# Side-chain substitutions in a minibinder against a Helicobacter pylori tetratricopeptide repeat protein

A tyrosine on a helix, flanked by small and aliphatic side chains with lysines nearby, marks the site examined on a tetratricopeptide repeat protein from Helicobacter pylori. An 84-residue minibinder faces it with two helices. All structures and outcomes here are computed predictions, and none has been checked by experiment.

Target sequence: MFECVVFRGVNGKIDPGYAKALVNRGKESYDKQDFTQAKKYFKKACDLKEGMGCYNLGVLYQNGEGVEKNLKKAAQYYKKACV

Starting binder sequence: SPEEEERLEKLGRDILEVLEIILEIVDSAIASGSKAAASLAIGAAKGIYKNVAPVRKAPEPIRRLSEEADKLYDEIMKKARALQ

Here is the predicted structure of the unmutated complex.
Amino acid sequence: MFECVVFRGVNGKIDPGYAKALVNRGKESYDKQDFTQAKKYFKKACDLKEGMGCYNLGVLYQNGEGVEKNLKKAAQYYKKACV
Amino acid sequence: SPEEEERLEKLGRDILEVLEIILEIVDSAIASGSKAAASLAIGAAKGIYKNVAPVRKAPEPIRRLSEEADKLYDEIMKKARALQ
């Protein structure tokens, strides 16, 4: 059991708007070619079940941007984007 | 060389795996009426499909993987664009 001070009560849910904001920050980093930072934001969003975070993480692996190119990992993240 | 053929075979199989997953995304997009998901699938398929060229030039057992990729790519594009 954990407490989360991000919400006005104790619960384990993260605000969906926060996950979308992470995607937007990842896209901003990506546009500046800061792929290390883009990966960090997209990974956080994907872990919070934001499909666009998973999709964009897939794009990084597909292109080898900030990570070693890996089509199999790209496939895994694309699949997560639709769940 | 055997190493090159092994590399090309792995590349071809990885391309097919990704395209099959993208086709699942398209089928899901059609079922839900999601034009956004279809648009993402088109972009992903185009990106993956750029990797087909070396497989297409490989010797016959490996080259067949490019023909399977062509079929999957065409199906993805036809289905995704029809939803658009």

On binder helix 1, Glu17 initially lies against target Lys72, while Val18, Ile21 and Ile25 cover target Leu71, Ala75, Tyr78, Lys79 and Cys82. On helix 2, Leu40 meets target Met52 and Tyr55, Ala44 meets target Tyr78, Ile48 rests on target Gln62, and Asn51 hydrogen-bonds to target Lys69. Each trial makes substitutions in the template, the best binder design up to that point.

## Trial 1. Positions 14 and 40

Against the target, tryptophan in place of Asp14 with isoleucine in place of Leu40 makes for a far worse predicted binder. In the template, Asp14 only grazes target Leu71, and Leu40 lies against target Met52 and Tyr55. The variant cannot be placed reliably, so no new contacts are available to explain the loss.

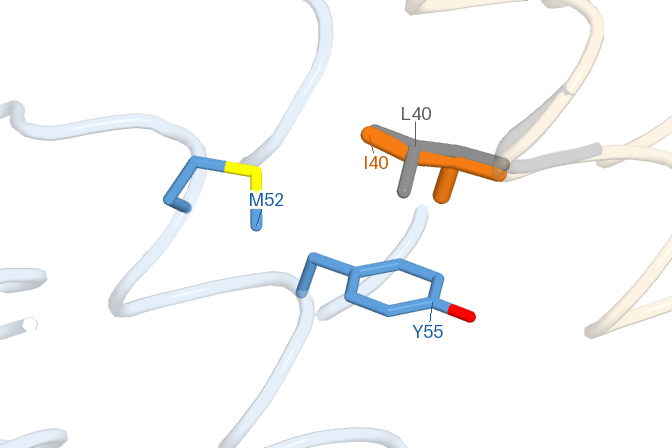
Isoleucine in place of Leu40, overlaid on the template's pose near target Met52 and Tyr55, with the old side chain gray, the new one orange and target residues blue. Dashes in these pictures mark polar contacts in a single prediction; only those that persist from model to model count as bonds in the text.

## Trial 2. Positions 15 and 40

For tryptophan in place of Ile15 with isoleucine in place of Leu40, the computed verdict is destabilizing for binding. Trp15, despite its size, skims target Leu71 just as Ile15 does. The pose shifts: position 40 keeps target Tyr55 but trades Met52 for Cys4 and Cys82, and binder Ile25 reaches target Lys79. These contacts offer no clear cause for the decline.

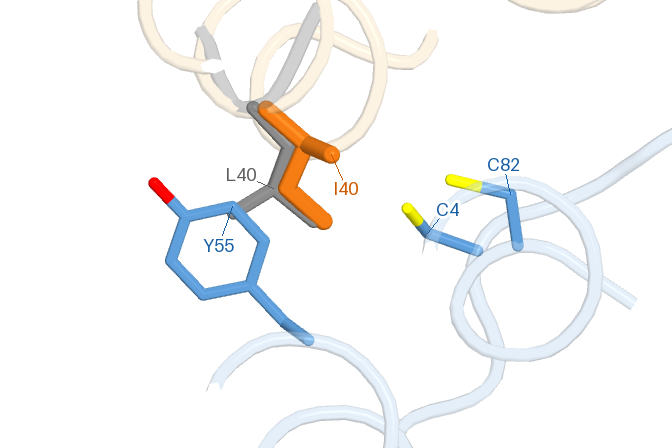
Isoleucine in place of Leu40 near target Cys4, Tyr55 and Cys82, with the old binder overlaid on the new pose.

## Trial 3. Positions 40 and 44

Putting methionine in place of Leu40 and lysine in place of Ala44 should make binding much weaker. The template sets Leu40 against target Met52 and Tyr55 and Ala44 against target Tyr78, whereas the variant has no dependable pose. A long, charged lysine may fit poorly against that aromatic ring, although methionine could also contribute.

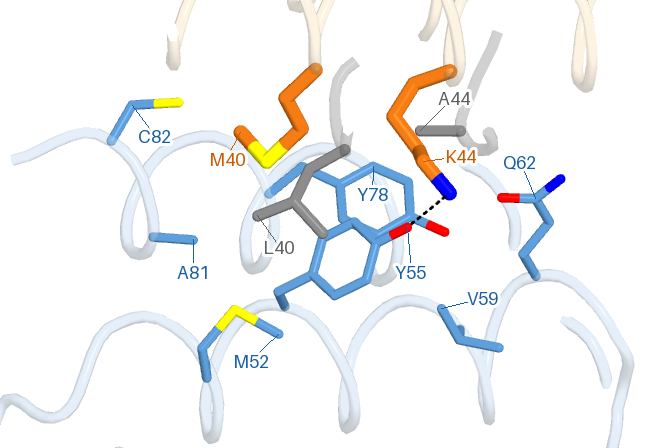
Lysine in place of Ala44 and methionine in place of Leu40, with target residues including Met52, Tyr55 and Tyr78.

## Trial 4. Positions 18 and 51

The variant with alanine in place of Val18 and aspartate in place of Asn51 is predicted to bind far better than the template. Val18 contacts target Leu71, Ala75 and Tyr78, of which Ala18 keeps only Leu71. Negatively charged Asp51 turns the hydrogen bond with target Lys69 into a salt bridge.

The pose shifts, bringing binder Ile22 onto target Ala75 and Tyr78 and binder Glu24 into a salt bridge with target Lys79, while binder Ile48 leaves target Gln62. The smaller alanine plausibly lets helix 1 resettle as charge pairing secures the edges, but the two effects are not separated. Both substitutions enter the template.

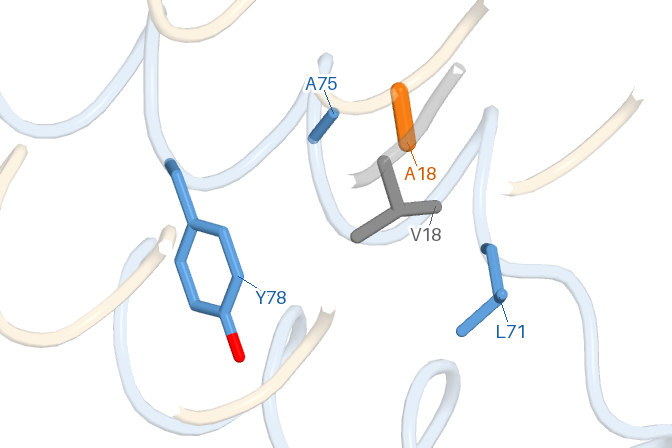
Alanine in place of Val18, with target Leu71, Ala75 and Tyr78.

## Trial 5. Positions 36 and 47

If the binder takes phenylalanine in place of Ala36 and serine in place of Gly47, binding is expected to weaken. Ala36 has no stable partner, whereas Phe36 reaches target Phe2, Glu3 and Cys4. Ser47 hydrogen-bonds to target Gln62, which glycine hardly meets, and binder Ile21 gains target Gln76. The added contacts do not account for the loss.

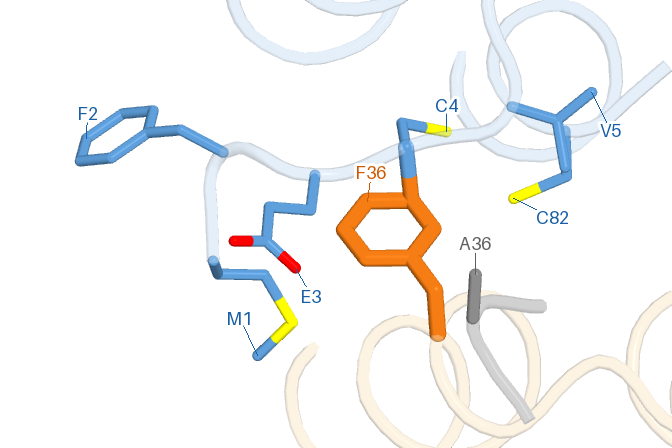
Phenylalanine in place of Ala36, with target residues including Phe2, Glu3 and Cys4.

## Trial 6. Positions 14 and 47

Tryptophan in place of Asp14 with threonine in place of Gly47 makes for a much poorer binder in the model. The original residues only brush target Leu71 and Gln62, respectively, and no reliable pose emerges for the variant. Trp14 also accompanies the same result in trial 1, suggesting that its bulk is hard to accommodate, though it is never tested alone.

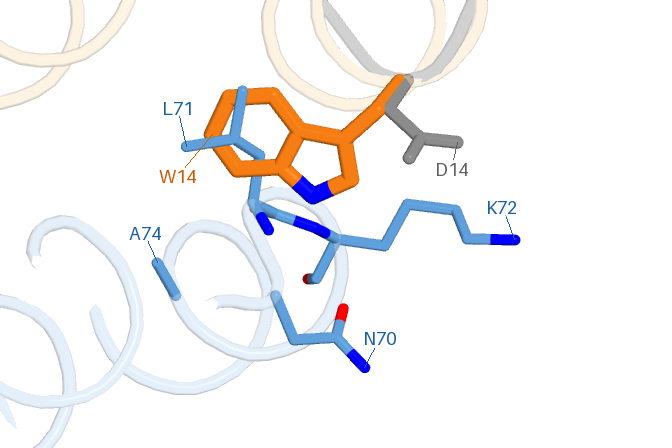
Tryptophan in place of Asp14, overlaid on the template's pose near target Asn70, Leu71, Lys72 and Ala74.

## Trial 7. Positions 48 and 51

Phenylalanine in place of Ile48 with asparagine in place of Asp51 is computed to destabilize binding. Ile48 rests on target Tyr78, and the larger Phe48 also reaches target Gln62, Leu71, Ala74 and Ala75. However, Asn51 reduces the salt bridge with target Lys69 to a hydrogen bond, and binder Ile22 loses target Ala75. The lost charge pair may outweigh the broader packing, or the ring may disturb the fit.

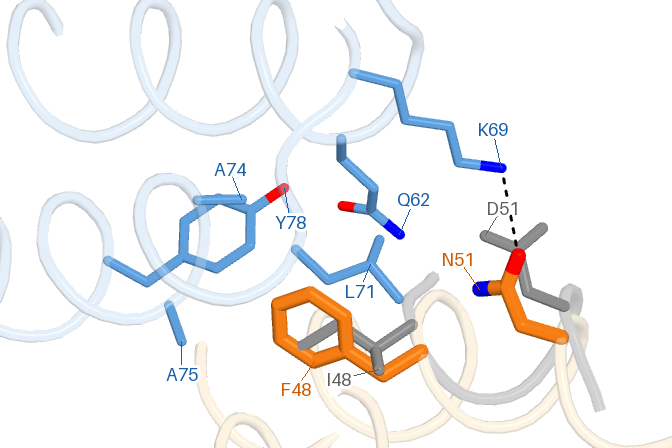
Phenylalanine in place of Ile48 and asparagine in place of Asp51, with target residues including Gln62, Lys69, Leu71 and Tyr78.

## Trial 8. Positions 44 and 47

Introducing serine in place of Ala44 and glutamate in place of Gly47 should weaken binding greatly. Ser44 stays against target Tyr78, while Glu47 lies along target Gln62 and hydrogen-bonds to it, where glycine makes scant contact. One possible cost is stripping water from a hydroxyl and a carboxylate, the latter with no positive partner in return.

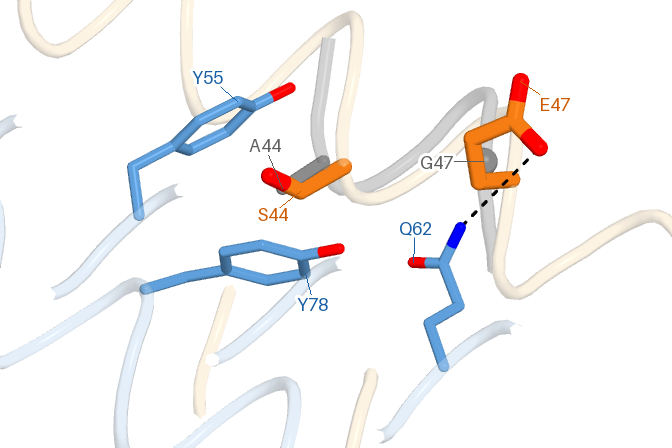
Serine in place of Ala44 and glutamate in place of Gly47, with target Tyr55, Gln62 and Tyr78.

## Trial 9. Positions 36 and 40

With histidine in place of Ala36 and valine in place of Leu40, the variant is predicted to bind about as well as the template. His36 grazes target Ala81, where alanine has no lasting contact. The shorter Val40 keeps target Tyr55 and Cys82 but loses Tyr78, suggesting that position 40 need not reach that ring. Neither substitution is retained.

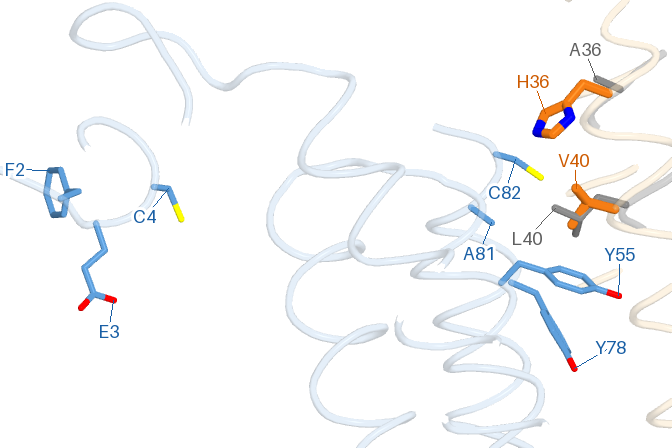
Valine in place of Leu40 and histidine in place of Ala36, with target residues including Tyr55, Tyr78, Ala81 and Cys82.

## Trial 10. Positions 15 and 40

If valine is introduced in place of Ile15 and tyrosine in place of Leu40, modelled binding weakens. Position 15 remains at the fringe of target Leu71. Tyr40 keeps leucine's partners, target Tyr55, Tyr78 and Cys82, and adds target Phe7. A bulky ring with a polar tip may suit this spot less well, but its effect is not isolated.

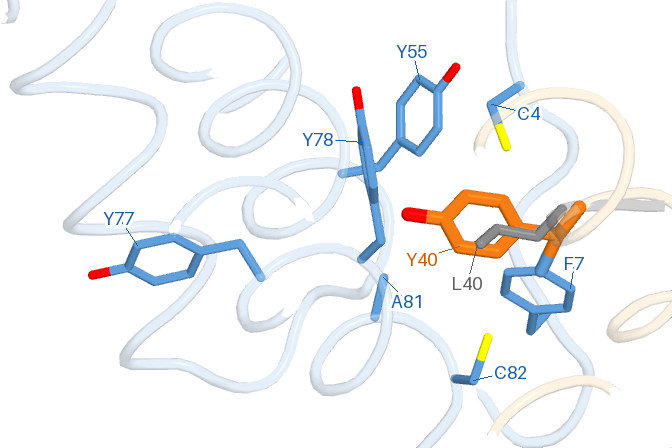
Tyrosine in place of Leu40 near target Phe7, Tyr55, Tyr78 and Cys82, with the old binder overlaid on the new pose.

## Trial 11. Positions 17 and 18

Against the target, leucine in place of Glu17 with isoleucine in place of Ala18 yields a far worse predicted binder. Leu17 gives up a salt bridge with target Lys72 and meets target Ala75. Ile18 extends from target Leu71 onto Ala75 and Tyr78, as Val18 does in the starting design.

The pose shifts and some contacts form elsewhere, but binder Ile22 loses target Ala75 and Tyr78, and binder Ile25 loses target Lys79. Together with trial 4, this suggests that a branched residue at 18 keeps Ile22 off the target.

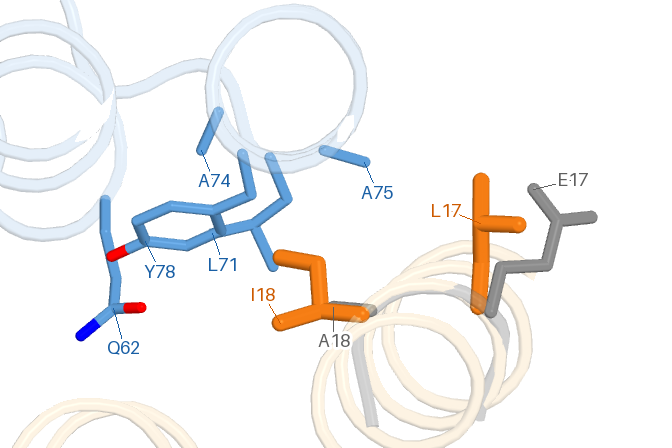
Isoleucine in place of Ala18 and leucine in place of Glu17 near target Leu71, Ala75 and Tyr78, with the old binder overlaid on the new pose.

## Trial 12. Positions 28 and 44

For glycine in place of Ser28 with valine in place of Ala44, the computed verdict is stabilizing for binding. Position 28 has no consistent target contact before or after. Val44 keeps target Tyr78 and adds Tyr55, plausibly because its extra methyl groups fill space beside both rings. Binder Ile21 gains target Gln76, while Ile22 loses target Tyr78 and Leu40 loses both tyrosines. The contacts point to valine without excluding a role for glycine. Both substitutions enter the template.

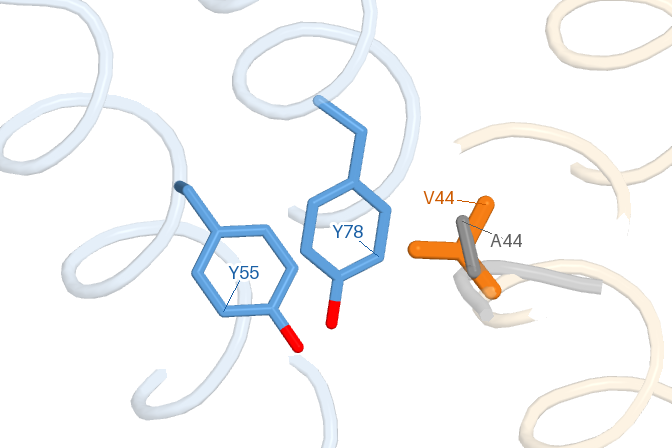
Valine in place of Ala44, with target Tyr55 and Tyr78.

## Trial 13. Positions 17 and 44

Putting aspartate in place of Glu17 and tyrosine in place of Val44 should leave predicted binding about the same. Asp17 forms a salt bridge with target Lys72, which Glu17 now only skims. Tyr44 keeps target Tyr55 and Tyr78. Binder Asp51 gains target Leu71, but binder Ala37 and Leu40 lose target Cys82, so gains and losses may cancel. The template is unchanged.

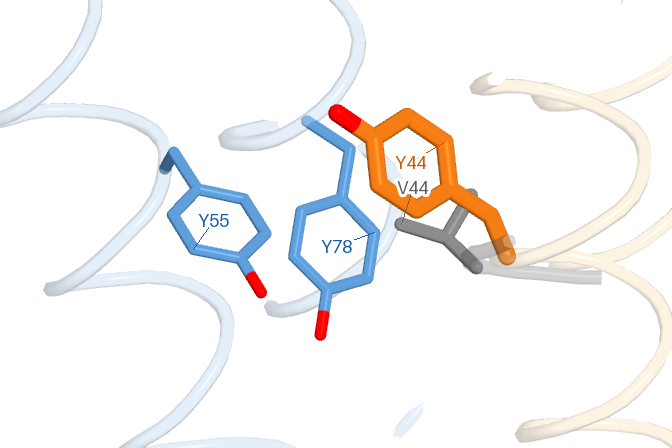
Tyrosine in place of Val44, with target Tyr55 and Tyr78.

## Trial 14. Positions 17 and 24

The variant with histidine in place of Glu17 and isoleucine in place of Glu24 is predicted to bind far worse than the template. His17 makes fuller contact with target Lys72. Ile24 still touches target Lys79 but cannot reproduce glutamate's salt bridge. Losing that charge pair is a likely cause, although histidine may share responsibility.

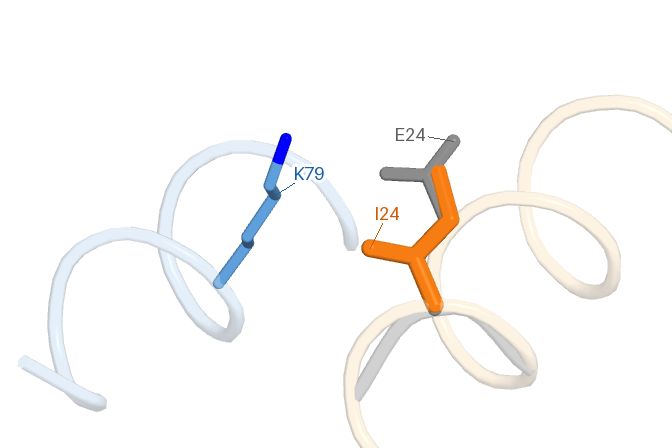
Isoleucine in place of Glu24 beside target Lys79, with the old binder overlaid on the new pose.

## Trial 15. Positions 15 and 17

If the binder takes valine in place of Ile15 and glutamine in place of Glu17, binding is expected to stay about the same. Before and after, these positions only brush target Leu71 and Lys72, respectively. Conservative substitutions at such marginal contacts appear to matter little, and neither is carried forward.

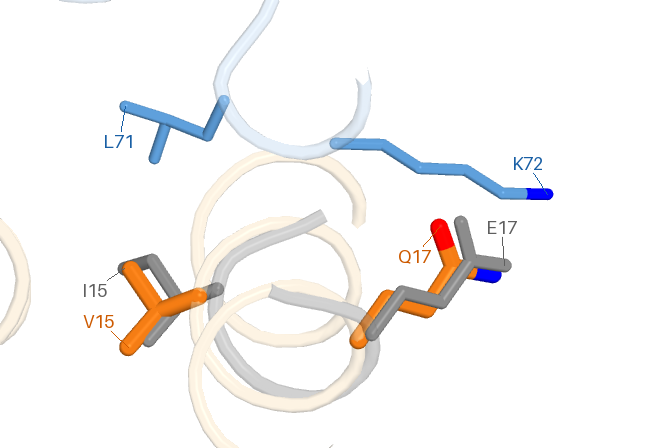
Glutamine in place of Glu17 and valine in place of Ile15, with target Leu71 and Lys72.

## Trial 16. Positions 17 and 47

Glutamine in place of Glu17 with leucine in place of Gly47 makes for a worse modelled binder. Both faint contacts become closer: Gln17 rests on target Lys72, and Leu47 lies against target Gln62 with a backbone hydrogen bond. Binder Leu40 also regains target Tyr55. Because Gln17 is tolerated in trial 15, leucine is the likelier cause, though the contacts do not show why.

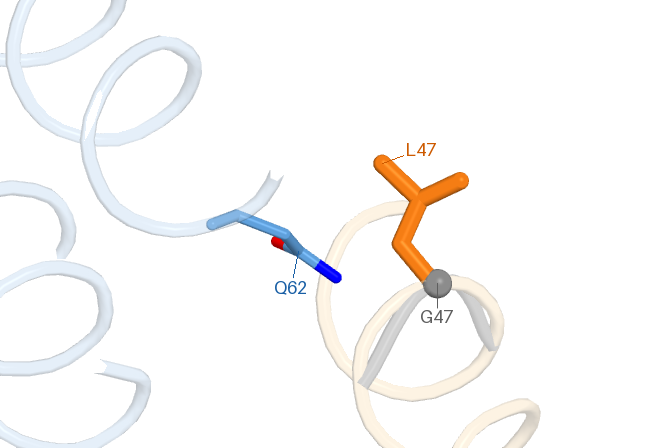
Leucine in place of Gly47 beside target Gln62, with the old binder overlaid on the new pose.

## Trial 17. Positions 21 and 37

Leucine in place of Ile21 with arginine in place of Ala37 is computed to destabilize binding. Leu21 keeps target Ala75 and Gln76 but loses Lys79. Arg37 preserves alanine's contact with target Cys82 and adds a hydrogen bond to its backbone, while binder Ile22 regains target Tyr78. Leucine's different branching may fit less well, or ordering a flexible arginine may cost more than it returns.

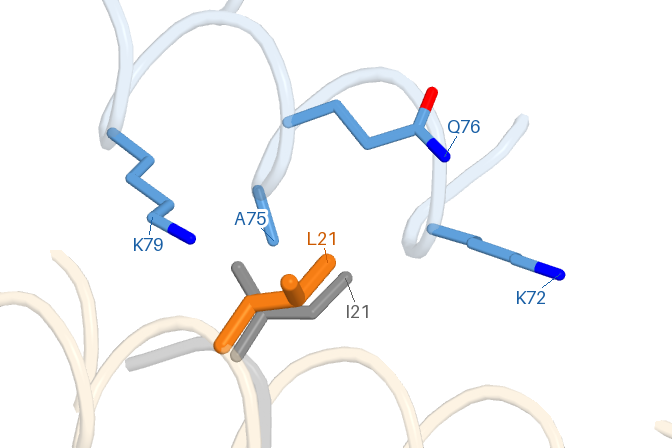
Leucine in place of Ile21, with target Lys72, Ala75, Gln76 and Lys79.

## The final design and the target's preferences

The best design is the template from trial 12, which carries Ala18, Gly28, Val44 and Asp51. It has a confidently modelled interface and is predicted to bind far better than the starting design.

Final binder sequence: SPEEEERLEKLGRDILEALEIILEIVDGAIASGSKAAASLAIGVAKGIYKDVAPVRKAPEPIRRLSEEADKLYDEIMKKARALQ

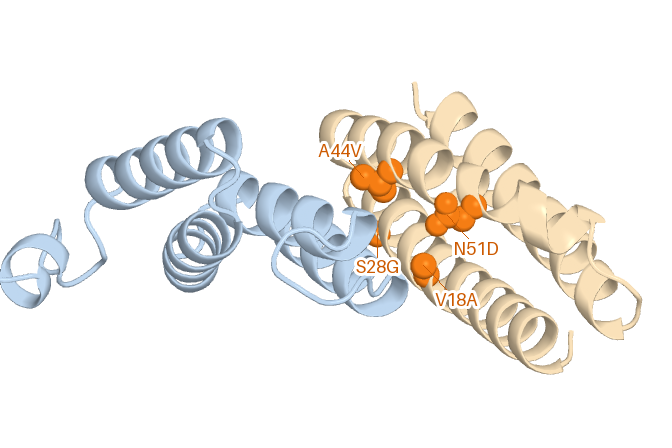
The final complex, with the target pale blue, the binder pale orange and side chains that differ from the start as orange spheres.

The predictions favor an aliphatic core bordered by acidic residues. On binder helix 1, Ile21, Ile22 and Ile25 cover the target helix from Ala75 to Cys82, with a small alanine at 18 against target Leu71. On helix 2, Ala37 and Leu40 meet target Cys82, and Val44 engages target Tyr55 and Tyr78, a role that tyrosine also appears able to fill. Binder Glu24 and Asp51 pair with target Lys79 and Lys69, respectively. Binder positions 15 and 17 tolerate conservative substitutions.

The predictions disfavor designs that remove either of those paired acids or carry tryptophan at 14, a branched residue at 18, or lysine or serine at 44. Every variant replacing binder Gly47 also fares worse, even when it adds a hydrogen bond. Because all substitutions come in pairs, these preferences remain inferences. Overall, the models reward a compact nonpolar fit and matched charges more consistently than additional contacts.